Side-chain changes in a nanobody designed against FabG

The target was an actinomycete FabG, the 3-oxoacyl-[acyl-carrier-protein] reductase of bacterial fatty acid synthesis. Its site consisted mainly of a helix and the loop that followed it, bordered by neighboring strands and helices.

Target sequence: MSLPLLETPLQTRPLQGRTALVTGGATGIGAEIGRALAAAGATVAVNHLGQDPDAHALLAAFERAGSPGIAVNADLTDPDSVQTVAGLVRAEIGPVDILVNNAGSYPRVAWQDTDETAWNYSLDVNLTAHFRTCHVLTPGMIERRWGRIVNIGSVNARVGRTNLVAYSTAKAGLLGLTRSLARELGPYGICVNTVMPGAIQVEAENTLPAQHRARPEDQIKRQCVPRRGRPEDVAALVAFLVGPSASFITGQSVHVDGGWLLH

Starting nanobody (VHH) sequence: QVQLVESGGGLVQAGGSLRLSCAASGSTSRINTMGWYRQAPGKQREVVATSLRDGETFYADSVKGRFTISRDNDKNTVDLQMNNLKPEDTADYYCRAGELRGIRVVAAYWGQGTQVTVSS

Predicted starting complex, target first:
């Protein structure tokens, strides 16, 4: 017998009336975050770069969830594009209350081939772009005295990974961004957190050459939970962190990695 | 109910110009946003430019510097001046109006569209 709940669960969705922006939101972890937020009642804008068919399919899912959204194709390494995304989202659905910084790119580049162009690009797309979205969007959150920011990190920020030096550096930088923004923005009712995914199985993984694909049995041996992580595992935590029940959780980094890294 | 009627489409050579116009009629008092979207064959509808009632404007990256949106709140019209047109601008162009409740857009209205073809 389960313990009884205090009352019948509410029929309202906990994010109803909120506007969310999910960067890099057309596929993988970002798309599942968008689905979870839309299912919870948020009006979701997804940013993507050149993934129109995937974005279309996702918007149909938002509509079926009763929370029609929009998609905006823009390169967030361009500062003017970040202003444009913010303006278009505000104009089309409303000012952003919930920001999920998920956009990223992690081409594998050997250390001796990691020149300044590769280094700067990785920092730009995986770190600076998230600074830009925060910088553009937080003034409105401050004015409304409510906001939620979730930066999607990576366990690679803690363990490192060969051929991902610039990526791991950028993802580690997100921890500093999160902590400092939490202190700056907390007085205004804005929470800022990092979610640190472990080895999450995404559809794009199936397009990698075999030598770059994760071997499930090797990864599972490193974890407490004996299965590959799924985008839904990450999305569930994000949906909680951006909700009304998470108002005392800020400045934190939370691993969604099946117990790969204990700390 | 809000009705939107577009005009001004047509065929133009690359490098040329067109001006699209959209007039809103009906219950327009709560319309805050008016703008232009486009849909090329086989592609998804994408935003081109949006204007708020207070005069603030936003443009897709692909059209910045070439297109100019302007709005007349008294006439309930929004125009799109399209300069330096390229073949990739070929699409059906749709007017959109957004209705506010508070600070949120709660309804959108669409025109039937006007065809723009840019030949090389």
């Amino acid at each position: 017998m389960s313990l009884p709940l205090l009352e019948t669960p509410l029929q309202t969705r906990p994010l109803q009336g909120r506007t969310a922006l999910v960067t890099g939101g057309a596929t993988g972890i970002g798309a599942e975050i968008g689905r979870a937020l839309a299912a919870a009642g948020a009006t979701v804008a997804v940013n993507h770069l050149g993934q129109d068919p995937d974005a279309h399919a996702l918007l149909a899912a938002f509509e079926r969830a009763g929370s029609p959204g929009i998609a905006v194709n823009a390169d967030l390494t361009d500062p003017d594009s970040v202003q444009t995304v913010a303006g278009l989202v505000r104009a089309e659905i409303g000012p952003v209350d919930i920001l999920v910084n998920n956009a990223g790119s992690y081409p594998r580049v050997a250390w001796q081939d990691t020149d300044e162009t590769a280094w700067n690009y990785s920092l730009d797309v995986n770190l600076t772009a998230h600074f830009r979205t925060c910088h553009v969007l937080t003034p409105g959150m401050i004015e409304r005295r409510w906001g939620r920011i979730v930066n999607i990190g990576s366990v690679n920020a803690r363990v490192g990974r060969t051929n991902l030096v610039a990526y791991s550096t950028a993802k580690a930088g997100l921890l500093g961004l999160t902590r400092s923004l939490a202190r700056e923005l907390g007085p205004y009712g804005i929470c800022v957190n990092t979610v640190m995914p472990g080895a999450i199985q995404v559809e794009a993984e199936n397009t990698l050459p075999a030598q770059h694909r994760a071997r499930p049995e090797d990864q599972i041996k490193r974890q407490c939970v004996p299965r590959r992580g799924r985008p839904e595992d990450v999305a569930a935590l994000v949906a909680f962190l951006v909700g009304p029940s998470a108002s005392f959780i800020t400045g934190q980094s939370v691993h969604v990695d099946g117990g790969w890294l204990l700390h | 109910q809000v009705q939107l009627v577009e005009s001004g489409g047509g065929l133009v050579q690359a490098g040329g110009s067109l001006r699209l116009s959209c007039a809103a009629s009906g219950s327009t008092s709560r319309i805050n946003t008016m703008g232009w979207y486009r849909q090329a064959p086989g592609k998804q509808r994408e935003v081109v430019a949006t204007s708020l009632r207070d005069g603030e404007t936003f443009y897709a990256d692909s059209v910045k510097g070439r297109f100019t949106i302007s709005r007349d709140n008294d006439k309930n019209t929004v125009d799109l001046q399209m300069n330096n047109l390229k073949p990739e601008d070929t699409a059906d162009y749709y007017c959109r109006a957004g209705e506010l409740r508070g600070i949120r857009v709660v309804a959108a209205y669409w025109g039937q569209g006007t065809q723009v073809t840019v030949s090389s």

All structures and outcomes here were predicted, and none came from a binding measurement. Residues are numbered sequentially along each chain, without an antibody scheme. Each round made a change to the reference, meaning the best design up to that point.

In round 1, the CDR3 change R104S was strongly disfavored by the calculation. The binder's Arg104 had formed a salt bridge with the target's Asp97, lain against Pro95, and hydrogen-bonded to Thr19 and the Pro95 backbone. With serine, the complex could not be modelled reliably. A short, neutral side chain probably could not replace arginine's combination of reach and charge.

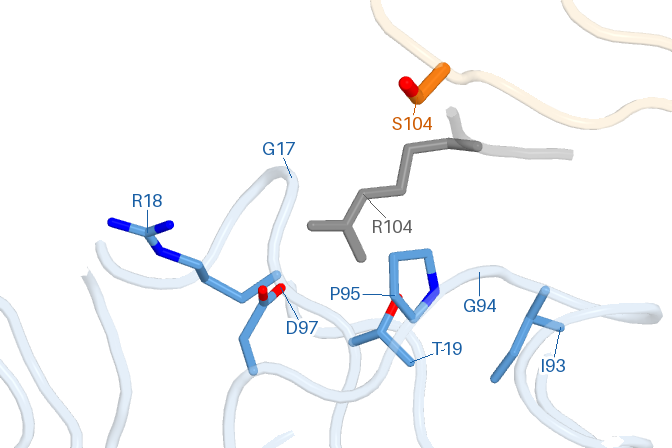
R104S near target Thr19, Pro95 and Asp97, with the old side chain gray, the new one orange and target residues blue, as in the other close-ups. Throughout, dashed lines are the polar contacts of just the one model drawn; a bond that most other predictions lack is treated as absent in the text.

Round 2 tried F58R in CDR2, which the calculation heavily disfavored. Phe58 had covered Gly87, Leu88 and Ala91 on the target helix, whereas the arginine variant had no dependable placement. That patch is nonpolar and presumably offered little compensation for burying a charge.

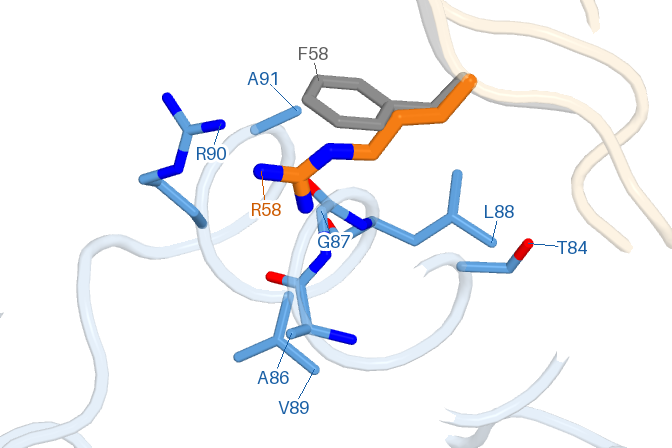
F58R beside target Gly87, Leu88 and Ala91.

The calculation sharply disfavored V105H, the CDR3 change of round 3. Val105 had rested against the target's Glu92 and Ile93 at the end of the helix. No convincing complex emerged with histidine, which may have been too large and too polar for this spot.

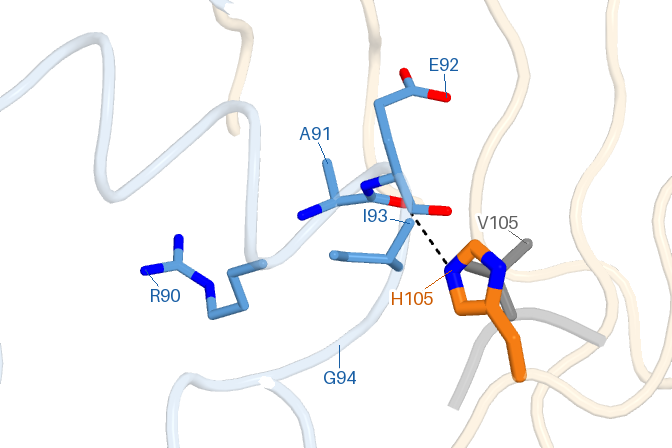
V105H beside target Ala91, Glu92 and Ile93.

Round 4 introduced A107K in CDR3, and the calculation favored it. Neither alanine nor lysine kept a consistent contact with FabG. Elsewhere, the binder's Val105 gained a backbone-to-backbone hydrogen bond with target Ile93, while its Thr50 stopped touching target Ala91. The benefit may have come indirectly, through the way CDR3 sat. The Lys107 design became the reference.

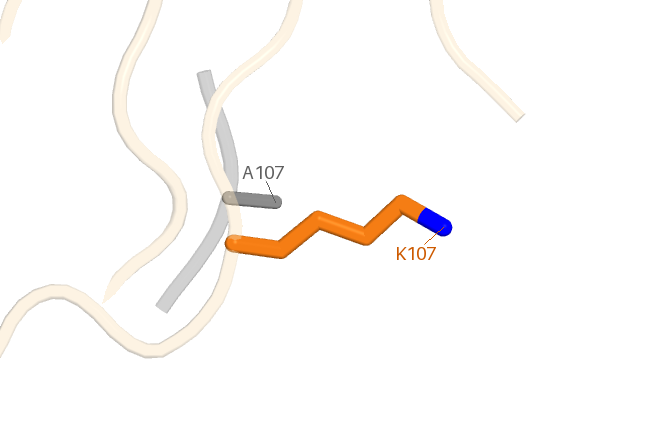
A107K, with no target residue near enough to be drawn.

V105W, in round 5, was disfavored by a wide margin. Valine had fitted against target Glu92 and Ile93, its backbone now bonded to the latter, but the tryptophan variant could not be placed with confidence. So close an approach between backbones probably left little room for an indole ring.

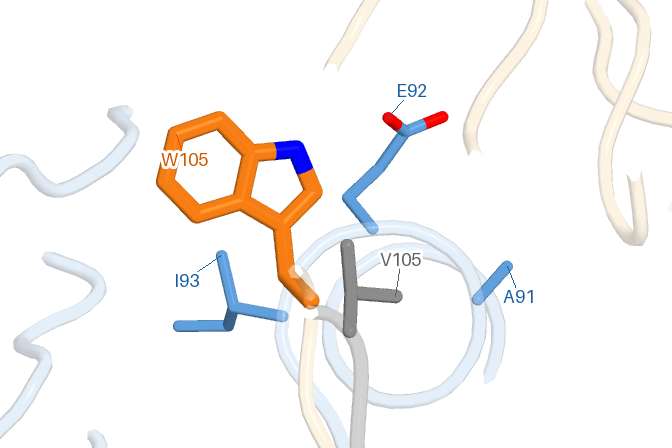
V105W next to target Ala91, Glu92 and Ile93.

In round 6, the calculation strongly disfavored E56D in CDR2. Aspartate kept the salt bridge that Glu56 had made with target Arg90, and the binder's Asp61 gained a contact with target Ala74. These contacts did not explain the result, although a side chain shorter by one methylene might have made the bridge with poorer geometry.

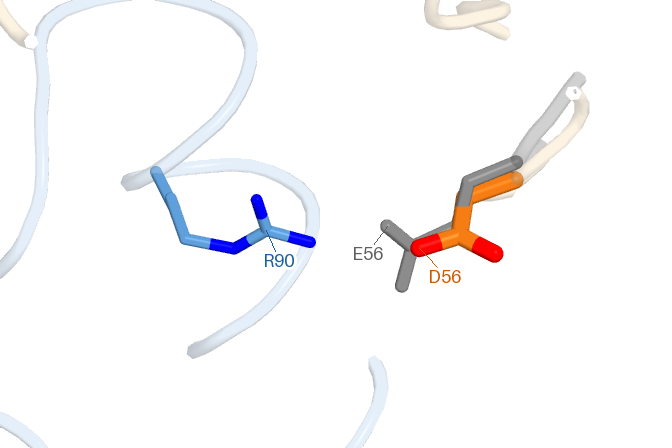
E56D and target Arg90.

Round 7 brought L52W in CDR2, a change the calculation greatly disfavored. Leu52 had touched target Ala91; tryptophan lay against Arg90 instead, and the nanobody shifted. Its Thr50 lost a hydrogen bond to target Glu92, and its Thr33 and Gln44 lost their packing against target Ala91 and His56, respectively. Binder Arg96 gained a hydrogen bond to the Ala91 backbone, but binder Asp61 came near the similarly charged target Asp80. Accommodating the larger ring apparently disturbed much of the interface.

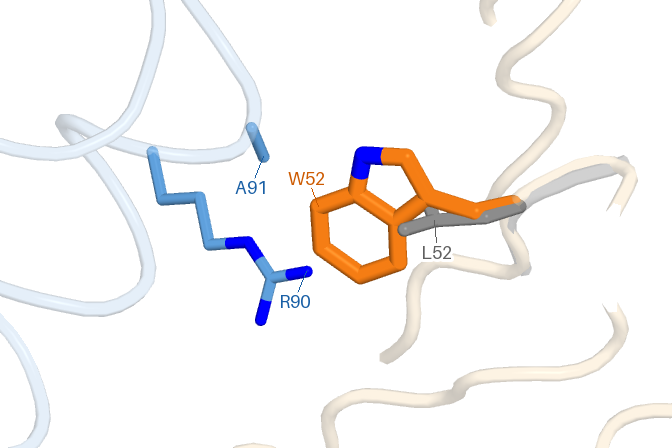
L52W near target Arg90 and Ala91, with the old binder laid onto the new pose.

F58E followed in round 8 and was heavily disfavored by the calculation. Replacing the ring that covered target Gly87, Leu88 and Ala91 with a carboxylate left no trustworthy model of the complex. Both signs of charge had now fared badly here, suggesting that the patch needed a nonpolar partner.

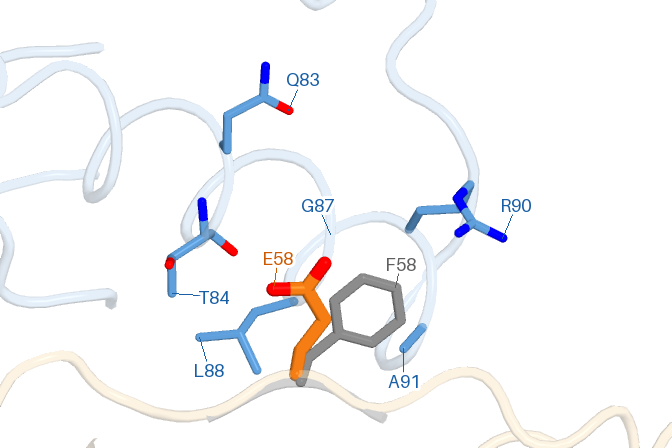
F58E beside target Thr84, Gly87, Leu88 and Ala91.

In round 9, the CDR3 change I103E was strongly favored by the calculation. Glutamate lay against target Pro95, as isoleucine had. The binder's Thr50 also gained packing against target Glu92, and its Asp61 a hydrogen bond to target Thr84. The new negative charge may have eased the repulsion between binder Arg104 and the nearby target Arg144, though Glu103 formed no salt bridge with the target. It joined Lys107 in the reference.

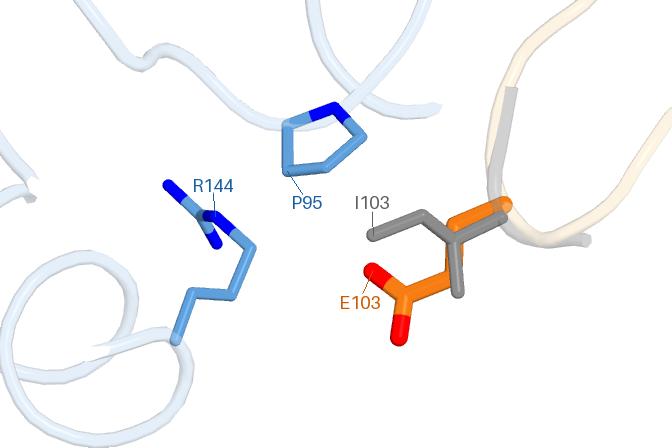
I103E with target Pro95 and Arg144.

The calculation sharply disfavored R104Y in round 10. Arginine had engaged target Thr19, Pro95 and Asp97, while tyrosine gave no reliable arrangement of the two proteins. Tyrosine is large and can form hydrogen bonds, yet like serine it is neutral, so the positive charge facing Asp97 was probably important.

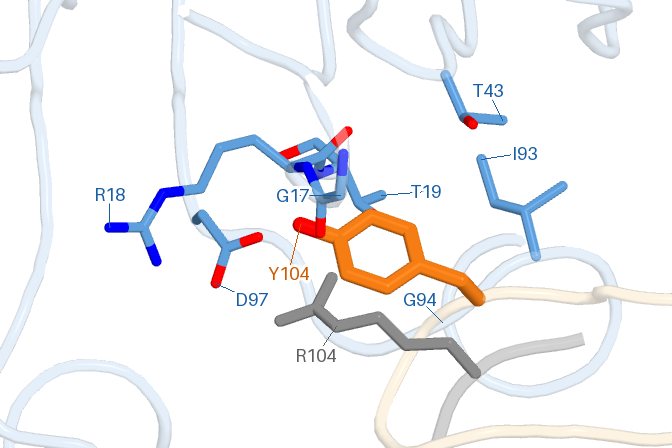
R104Y near target Thr19, Gly94 and Asp97.

Round 11 tested T50H in CDR2, and it was greatly disfavored. Thr50 had both touched and hydrogen-bonded to target Glu92; histidine leaned on Ala91 instead. The binder's Phe58 lost its own contact with Ala91, and its Gln44 lost hydrogen bonds to target His48 and Asp52. The ring seemed too bulky to take over the role of threonine's hydroxyl.

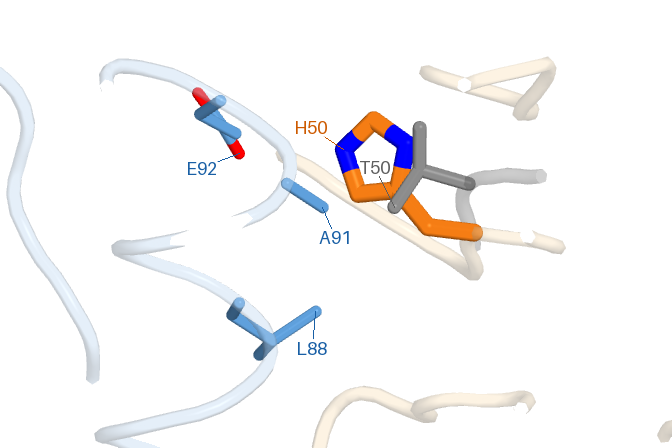
T50H beside target Leu88, Ala91 and Glu92.

V105N, the change in round 12, was strongly disfavored by the calculation. Asparagine hydrogen-bonded to the backbone of target Ala91 but gave up valine's packing against Glu92 and Ile93, along with the backbone bond to Ile93. Binder Asp61 also lost its bond to target Thr84. Since asparagine is close to valine in size, the position appeared to need nonpolar character as well as compactness.

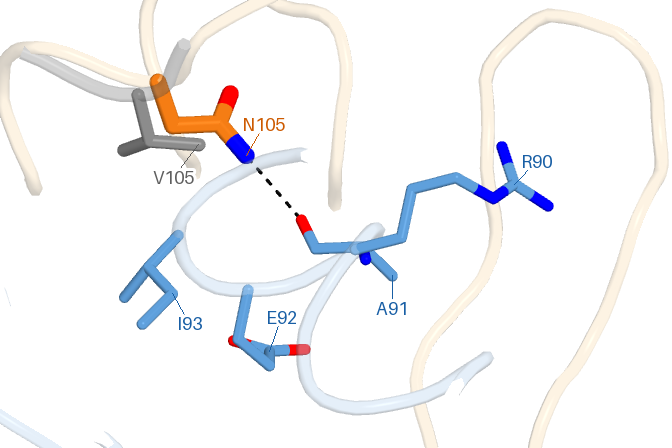
V105N near target Ala91, Glu92 and Ile93.

In round 13, T50K was disfavored by a large margin. Threonine had been hydrogen-bonded to target Glu92, and although lysine could in principle pair with that carboxylate, the variant's position on FabG was uncertain. As with histidine, the likeliest difficulty was fitting a larger side chain into threonine's place.

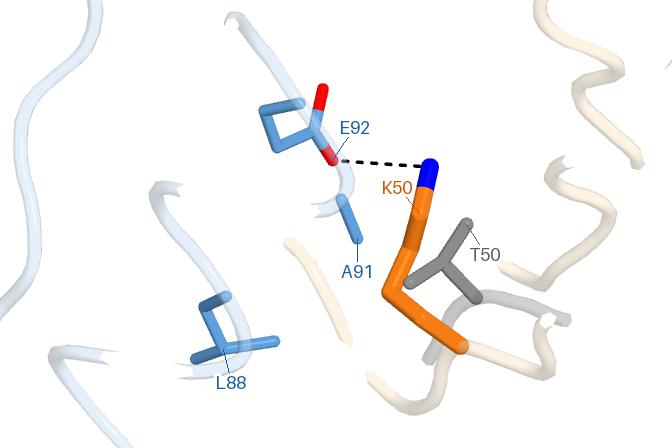
T50K with target Leu88, Ala91 and Glu92.

The calculation favored F58I in round 14. Isoleucine stayed against target Gly87 and Leu88 but no longer reached Ala91. Binder Leu52 also lost contact with Ala91, binder Thr50 its packing against target Glu92, and binder Asp61 its hydrogen bond to target Thr84. These losses did not account for the improvement, but isoleucine, unlike arginine and glutamate, kept the patch under a nonpolar side chain. Ile58 was carried into the reference.

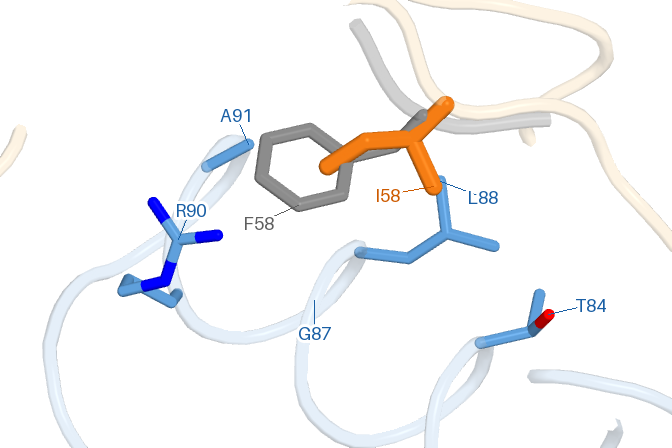
F58I next to target Gly87, Leu88 and Ala91.

Round 15 made the CDR2 change Y59Q, to which the calculation was essentially indifferent. Tyrosine and glutamine each only grazed target Thr84, so this side chain probably contributed little to the interface. The reference kept Tyr59.

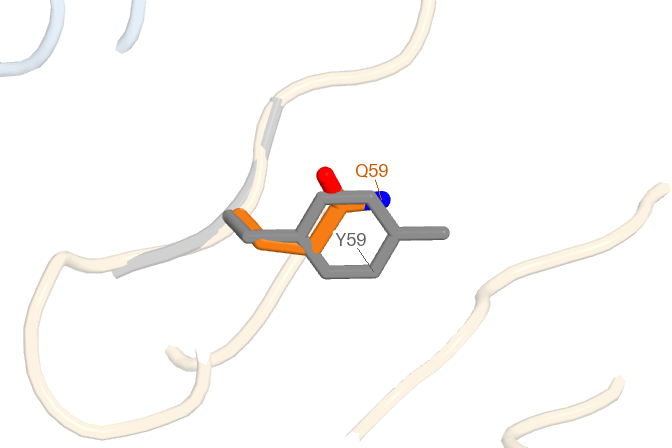
Y59Q, with no target residue close enough to appear.

The best design overall combined A107K, I103E and F58I. The calculation strongly favored it over the starting nanobody, and its interface was predicted with confidence.

Final sequence: QVQLVESGGGLVQAGGSLRLSCAASGSTSRINTMGWYRQAPGKQREVVATSLRDGETIYADSVKGRFTISRDNDKNTVDLQMNNLKPEDTADYYCRAGELRGERVVKAYWGQGTQVTVSS

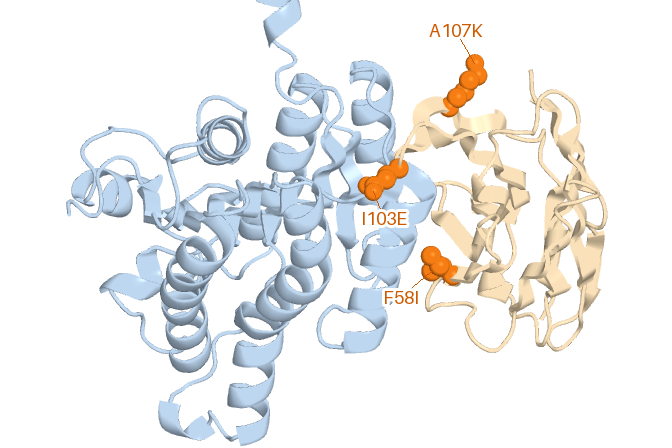
The whole final complex, with FabG pale blue, the nanobody pale orange and the side chains from F58I, I103E and A107K as orange spheres.

Taken together, the predictions favored a binder that covered the nonpolar face of the target helix and met the surrounding charges with well-fitted partners. Target Gly87 and Leu88 were best served by a hydrophobic residue at binder position 58, isoleucine more than phenylalanine. Target Glu92 was held by the small hydroxyl-bearing side chain of binder Thr50, together with Tyr37 and Arg96, which were never varied. Target Arg90 was better matched by glutamate than by aspartate at binder position 56.

In CDR3, the predictions favored compact, nonpolar Val105 against target Glu92 and Ile93, positively charged Arg104 reaching target Asp97, and acidic Glu103 beside target Pro95, with Lys107 helping despite having no lasting contact. The things to avoid in the binder were a charge of either sign at position 58, a neutral residue at 104, a shorter acid at 56, a polar residue at 105, and added bulk at 50, 52 or 105.